Scientist: The binder covers a mostly helical surface of the DnaA helix-turn-helix domain from Bosea lathyri, where small hydrophobic residues sit among charged ones.

The target is: MGLQVNARLQHEIALMAARFRVEPEDIVGRSRLRMAGKARRAVWSRLVTRYPGGAFGIAALAQMFDRTPEAIRRGIEHHRSKRKYWKRPKTRKGKPS

The starting minibinder is: MSEEEYEEYYRALGFDSEEELEEFLEENGFENGEGLEEYKREQERKLRRLEASGDDSNANRRRISLIQKVINILQNLIRILRFRAQ

This is the structural model for those sequences.
């Protein structure tokens, strides 16, 4: 099994490897290291968000990472829920939610 | 570093604007370039080891390619972080 050579995919893997200080092959594979899992879920979330044209949809990510679509969806939801951080002050006054 | 060089570096990281780069840096909490320098050196040593191993497998070639991309990303990130710290 191997992820396809895809410049955008490999770029995001490299970014998150740098962010979480993990080996890129641990992101690609099925490593159970906590930081590798965090980095992998971040890669999934960023790819879906940044490239909405379908090349990195749930089904495509499932195939690329050899996972079920449900595992990908849950991983993205998990990543997004754990990012309870300061939102950018993008909305002006009047929308506090 | 000139503004044109700065722009080239963040475009190499995949960002179309400085605003997008700044959002990425803020959201991901990049804290210092010093730790990234050491991580880059570790990846460079790993790359040399893999290249010297004599392993010609497809898996090893892909591992080498990915590590090279990581090294390039780290180099651009370190340059950006140093520029912004000035």
């Amino acid at each position: 099994m191997g992820l396809q050579v895809n410049a955008r995919l490999q770029h995001e893997i490299a970014l998150m490897a740098a962010r979480f200080r993990v080996e890129p092959e641990d992101i690609v594979g099925r490593s159970r290291l906590r930081m590798a899992g965090k980095a992998r879920r971040a890669v999934w979330s960023r790819l879906v968000t940044r490239y909405p044209g379908g090349a990195f949809g749930i089904a495509a990510l499932a195939q690329m990472f050899d996972r079920t679509p449900e595992a990908i969806r849950r991983g993205i939801e998990h990543h997004r829920s754990k990012r309870k951080y300061w939102k950018r002050p993008k909305t002006r006054k009047g929308k506090p939610s | 570093m000139s503004e044109e060089e700065y722009e080239e570096y963040y475009r190499a990281l995949g960002f179309d604007s400085e605003e997008e780069l700044e959002e990425f840096l803020e959201e991901n909490g990049f804290e210092n370039g010093e730790g990234l320098e050491e991580y880059k050196r570790e990846q460079e040593r790993k790359l040399r080891r893999l290249e010297a191993s004599g392993d010609d497998s497809n898996a090893n070639r892909r591992r080498i390619s990915l590590i090279q991309k990581v090294i390039n990303i780290l180099q651009n990130l370190i340059r950006i972080l140093r520029f912004r710290a000035q």

Colleague: All the structures and binding effects we discuss are computed, not measured.

Scientist: Would you keep the N28→Q variant or drop it?

Colleague: Keep it as the current lead; predicted binding improves greatly. In a binder loop, N28 rests against target R19, whereas the longer glutamine only grazes it. The benefit may be indirect: binder F24 and E34 gain hydrogen bonds to the backbone of target R19 and R21, and binder F15 settles against target R46.

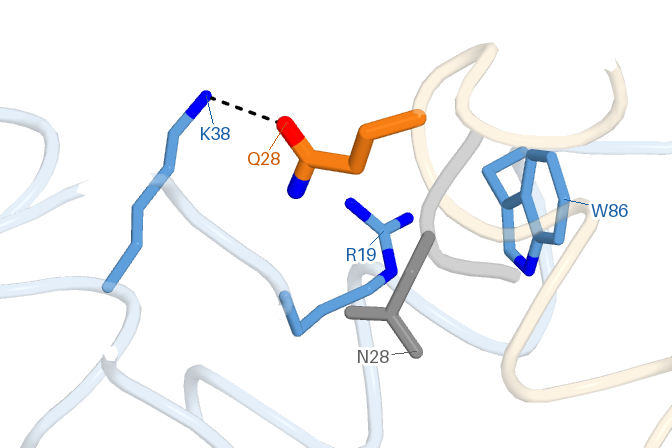
N28→Q near target R19, K38 and W86, with the old side chain gray, the new one orange and target residues blue. These views use one predicted model apiece and draw its polar contacts as dashes; a bond that most other predictions lack is treated as absent in the text.

Scientist: After L13→A/E22→Y/E23→Q, is the target bound more or less avidly?

Colleague: Less avidly, the predictions suggest. The new tyrosine and glutamine in helix 2 lie against target W86, but removing the charge at 23 costs a salt bridge to target R83. The binder shifts, and position 13 loses its backbone hydrogen bond to target H11.

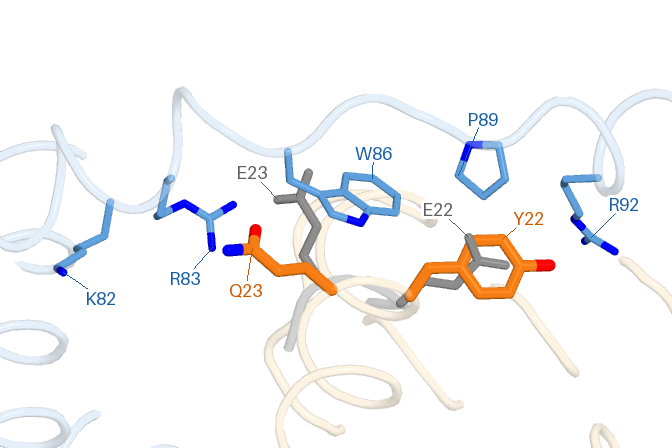
E22→Y and E23→Q with target K82, R83, W86, P89 and R92.

Scientist: Will the target be bound less tightly after L13→D/E22→M/L36→D?

Colleague: Yes, less tightly, as modelled. D36 in helix 3 gains a salt bridge to target R21, and M22 finds no lasting partner. Position 13 again loses its bond to target H11, and binder F24 leaves target L15 and M16, so the new charge pair apparently cannot compensate.

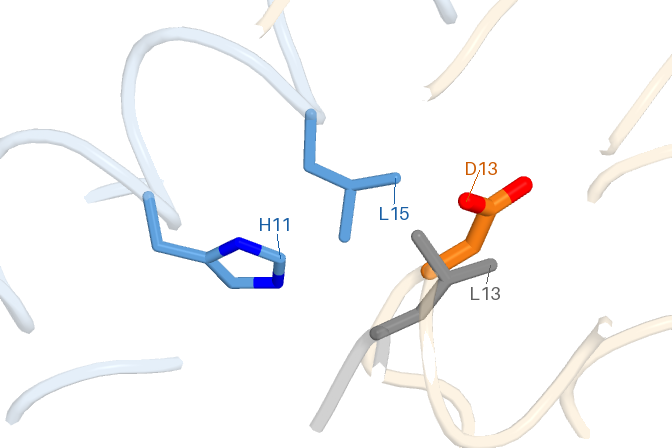
L13→D with target H11 and L15.

Scientist: What's the binding outcome of F24→N?

Colleague: No meaningful predicted shift, so the lead stays. The helix 2 phenylalanine covers target L15, M16 and R19, while the small, polar asparagine hardly reaches the surface. The binder repositions and its L25 meets target L15, which may make up for the missing ring.

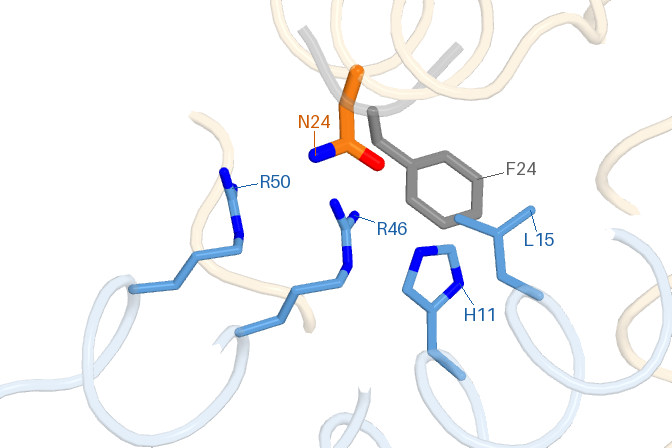
F24→N with target H11, L15, R46 and R50.

Scientist: Consider F15→M/E27→K/L77→E. Does it raise, lower or preserve binding?

Colleague: It lowers predicted binding sharply. Loop residue F15 lies against target L15 and R46, and E27 against target R83 and W86; neither replacement holds on as the binder moves. Lysine plausibly suits this arginine-rich area poorly. E77 gains a hydrogen bond to target H11, evidently too little.

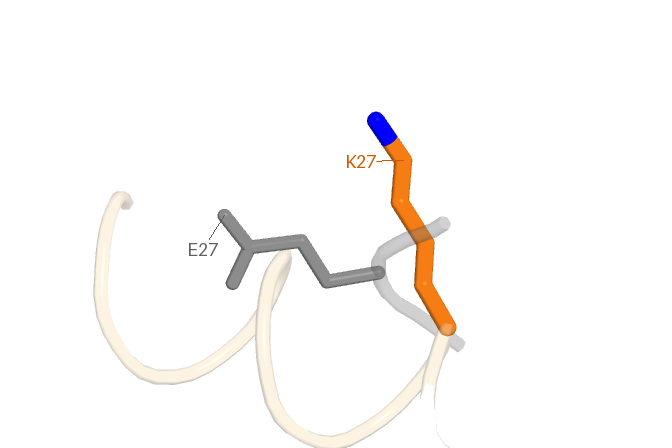
E27→K, with no target residue close enough to draw.

Scientist: After E31→D/Q43→K/K69→E, does binding go down?

Colleague: Yes, it is predicted to. In helix 3, K43 turns a hydrogen bond with target E23 into a salt bridge. In helix 4, position 69 trades target Q10 for H11 and A14, while loop position 31 stays unengaged. Binder E34 loses its bond to target R21, but the contacts don't clearly explain the decline.

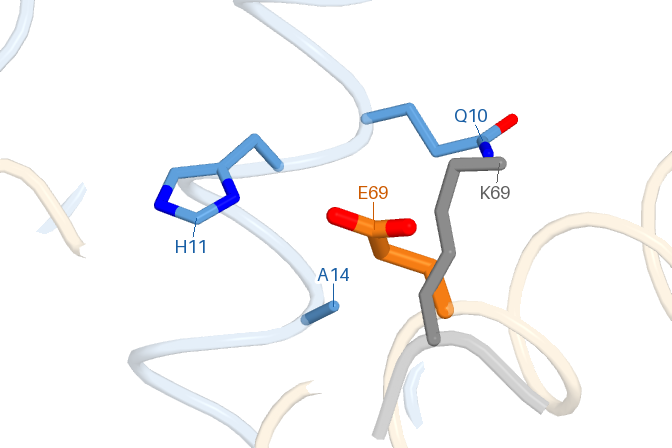
K69→E with target Q10, H11 and A14.

Scientist: Would you keep or drop F24→Y/E31→V/L66→I?

Colleague: Drop it; predicted binding suffers badly. Tyrosine retains target R19 but gives up L15 and M16, perhaps because its hydroxyl fits poorly there. I66 in helix 4 loses target I13, V31 makes no lasting contact, and the shifted binder's E23 parts from target R83. No single substitution can be blamed.

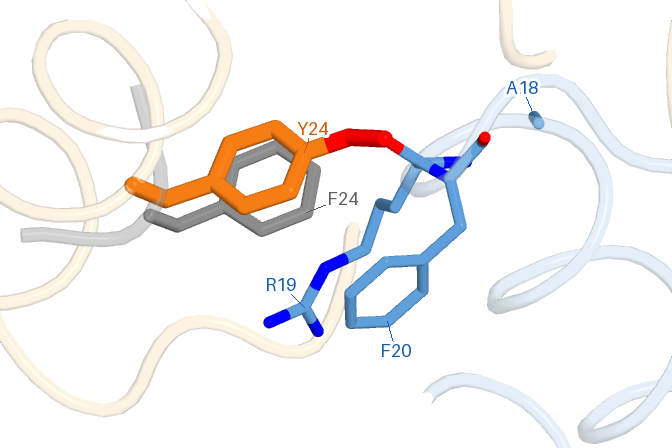
F24→Y with target A18, R19 and F20.

Scientist: With F83→Y, is binding more or less avid?

Colleague: Less avid, by prediction. Neither ring at this helix 4 position steadily touches the target. Binder F24 loses target M16 and binder R62 loses target Q4, but how the added hydroxyl would cause that is unclear.

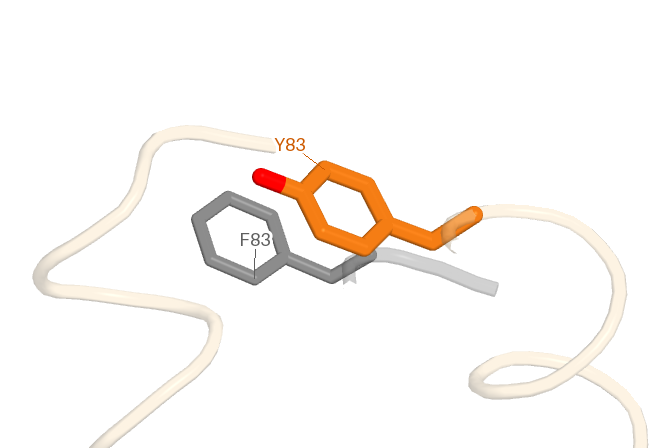
F83→Y, with no target residue close enough to draw.

Scientist: Is the target held less tightly after G14→Y/Q28→R/L77→H?

Colleague: Yes, far less tightly in the prediction, with no reliable bound arrangement to inspect. In the current lead, the binder's G14 backbone hydrogen-bonds to target R46 and R50. A bulky ring could disrupt that close approach, and R28 brings positive charge toward target R19 and K38, but both explanations are inferences.

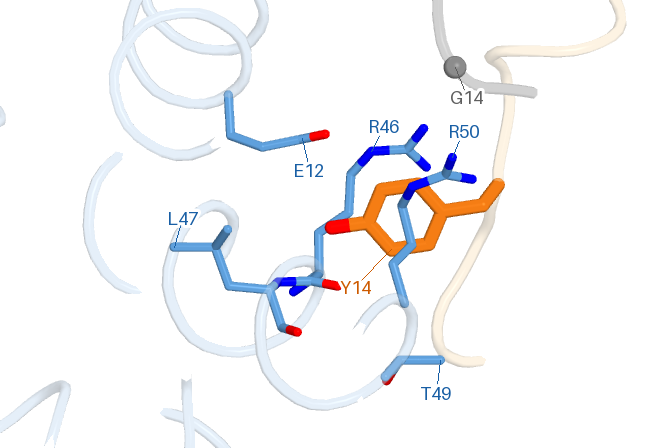
G14→Y laid onto the earlier pose, with target E12, R46, L47, T49 and R50.

Scientist: What comes of E26→Q/G29→S/E31→L?

Colleague: A reduction in predicted binding. E26 in helix 2 only skims target W86 and K87, and none of the replacements engages steadily. Yet the contacts that arrived with Q28, to target R19, R21 and R46, disappear. Altering the loop may unsettle its neighbours.

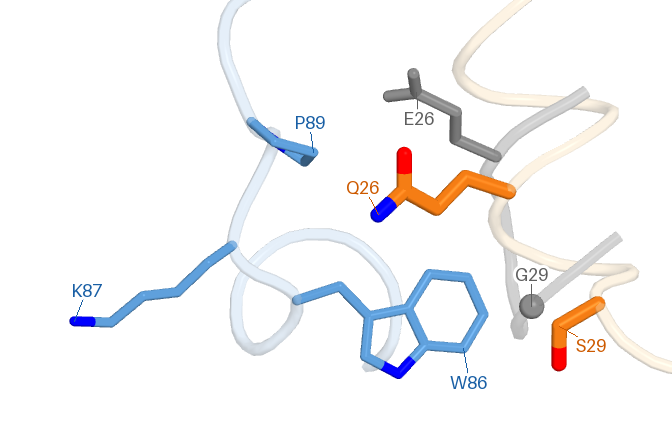
E26→Q and G29→S with target W86, K87 and P89.

Scientist: Consider E20→Q/E26→T/K69→Y. Is binding raised, lowered or preserved?

Colleague: Lowered, as computed. Y69 extends from target Q10 onto H11 and A14, and T26 stays peripheral. Neutralizing E20 in helix 2 removes its salt bridge to target R46, while binder G14 and D16 release target R50. Those losses may outweigh the ring's wider reach.

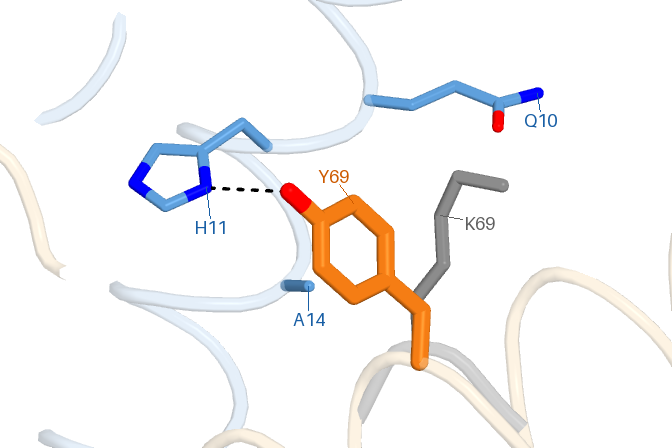
K69→Y with target Q10, H11 and A14.

Scientist: Does binding fall after E23→G/E26→I/L74→F?

Colleague: Yes, steeply, the prediction says. F74 in helix 4 spreads from target A18 onto A14 and L15, but G23 cannot pair with target R83 and I26 is unengaged. The binder shifts, and its F24 loses target M16. Glycine may loosen helix 2, or the larger ring may crowd the fit.

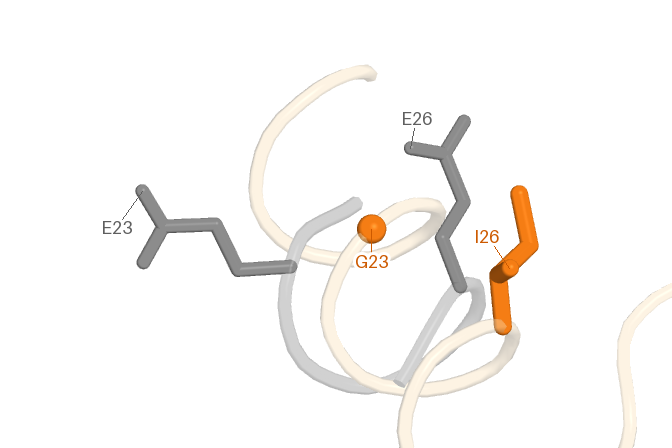
E23→G and E26→I, with no target residue close enough to draw.

Scientist: Would you keep F30→A/L66→Q/F83→Y?

Colleague: Keep it as the new lead; predicted binding improves. L66 lies against target Q10, I13 and P24. Glutamine retains P24 and hydrogen-bonds to Q10, backbone included. Trimming loop residue F30 mostly frees target R19, perhaps making room for the new backbone hydrogen bond from binder L25. Y83 remains off the interface and was unfavorable alone, so the other substitutions probably supply the gain.

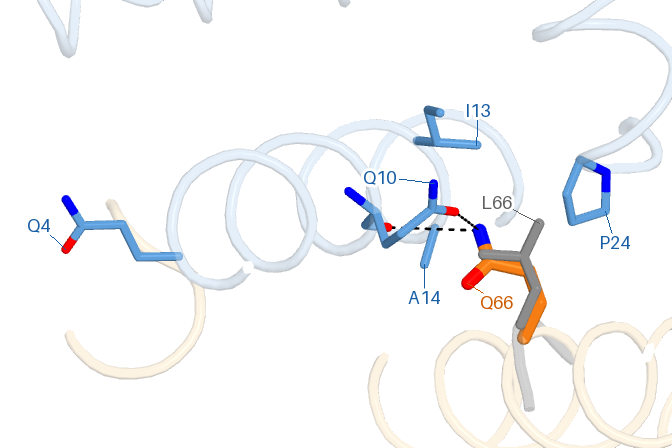
L66→Q with target Q4, Q10, I13, A14 and P24.

Scientist: After E3→Y/L25→G/K46→R, is binding more or less avid?

Colleague: Apparently neither; predicted binding looks unchanged, and the lead stands. R46 in the binder's helix 3 keeps the salt bridge to target E23 and adds E25. Meanwhile, position 3 loses target K95 and position 25 loses target R19. The binder shifts, and gains and losses may cancel.

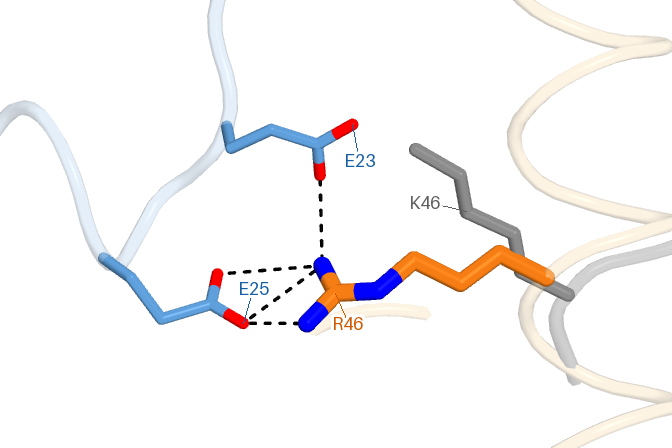
Binder K46→R with target E23 and E25.

Scientist: Will binding be less tight after E26→R/Q28→D/K69→R?

Colleague: No, it is predicted to be tighter, making this the current lead. D28 replaces a hydrogen bond to target K38 with a salt bridge, and R69 reaches target Q10, where lysine only brushed A14. R26 lies against target W86, though it swaps a salt bridge with target R88 for a nearby like charge. Individual contributions can't be separated.

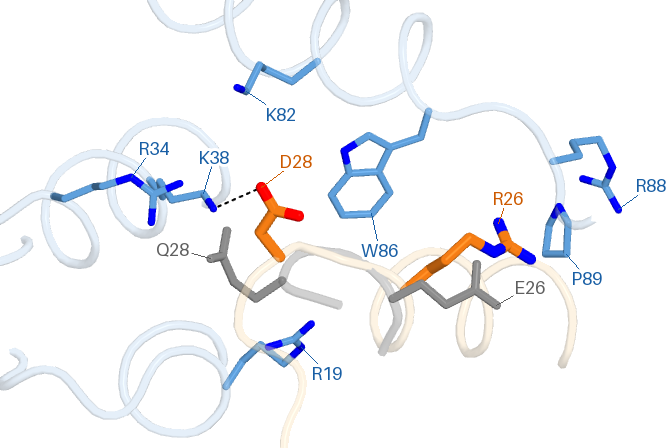
E26→R and Q28→D with target R19, R34, K38, K82, W86, R88 and P89.

Scientist: What's the outcome of R26→M/E31→R/L77→Q?

Colleague: A large predicted reduction. M26 leaves target W86, R31 takes up that contact, and Q77 still only skims target A18. The binder shifts, pulling its G14 and F15 off target R46. Reaching W86 from the loop may come at the expense of the wider fit.

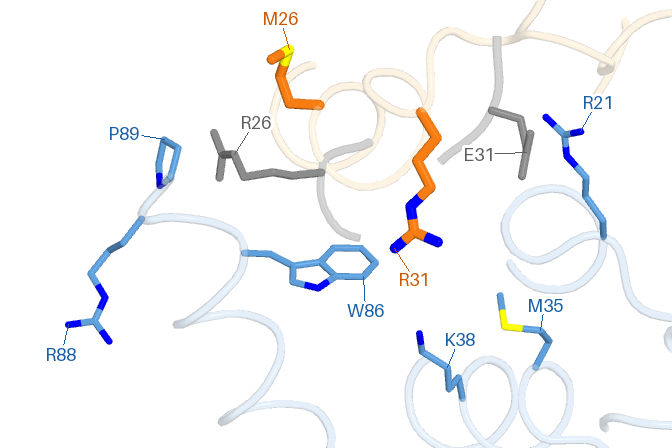
R26→M and E31→R with target R21, M35, K38, W86, R88 and P89.

Scientist: Consider D28→N/Y39→D/R69→W. Does it raise, lower or preserve binding?

Colleague: It lowers computed binding greatly. Neutral N28 loses the salt bridge to target K38. In helix 3, D39 pairs with target R21 but sacrifices tyrosine's packing and its hydrogen bond to the backbone of target V22. W69 spreads over target A7, Q10 and H11, yet the binder moves and its F15 loses target R46.

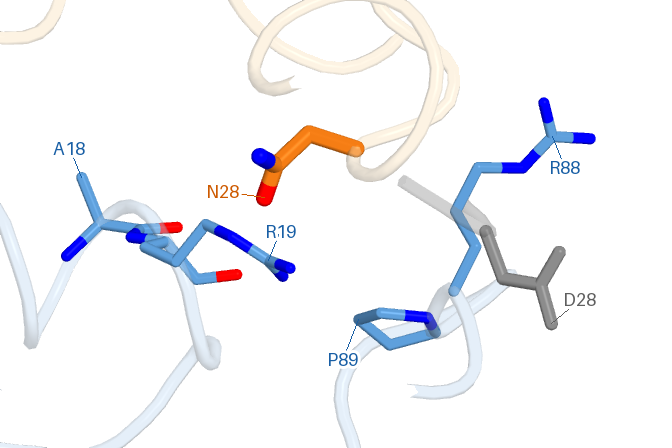
D28→N with target A18, R19, R88 and P89.

Scientist: Which design comes out best overall?

Colleague: The one carrying E26→R/N28→D/F30→A/L66→Q/K69→R/F83→Y. Its interface is confidently modelled, and its predicted binding is far better than the start's.

Its sequence is: MSEEEYEEYYRALGFDSEEELEEFLREDGAENGEGLEEYKREQERKLRRLEASGDDSNANRRRISQIQRVINILQNLIRILRYRAQ

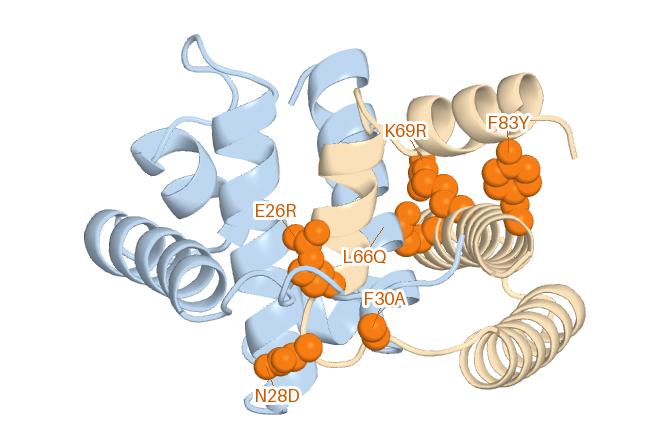
The final complex, with the target pale blue, the binder pale orange and side chains that differ from the start as orange spheres.

Scientist: So what does this target want from a binder?

Colleague: The predictions favor hydrophobic cover for target A14, L15 and A18, supplied by binder F15, V70, I73 and L74. Binder F24 adds to it, though asparagine is tolerated there. Around that patch, they favor matched charges: binder E20, E23 and D28 facing target R46, R83 and K38, and a basic residue at binder 46 facing target E23 and E25.

They also favor hydrogen bonds: binder G14 to target R46 and R50, binder residues 24, 25 and 27 to target R19, binder Y39 to target V22, and binder Q66 to target Q10, with R69 alongside.

Most substitutions come in groups, so the cautions are tentative. Avoid bulk at binder 14, removing the acids at 20, 23 or 28, and aromatic or acidic residues at 69. Above all, the predictions disfavor gaining a local contact while disturbing the fit around target L15, R19 and R46.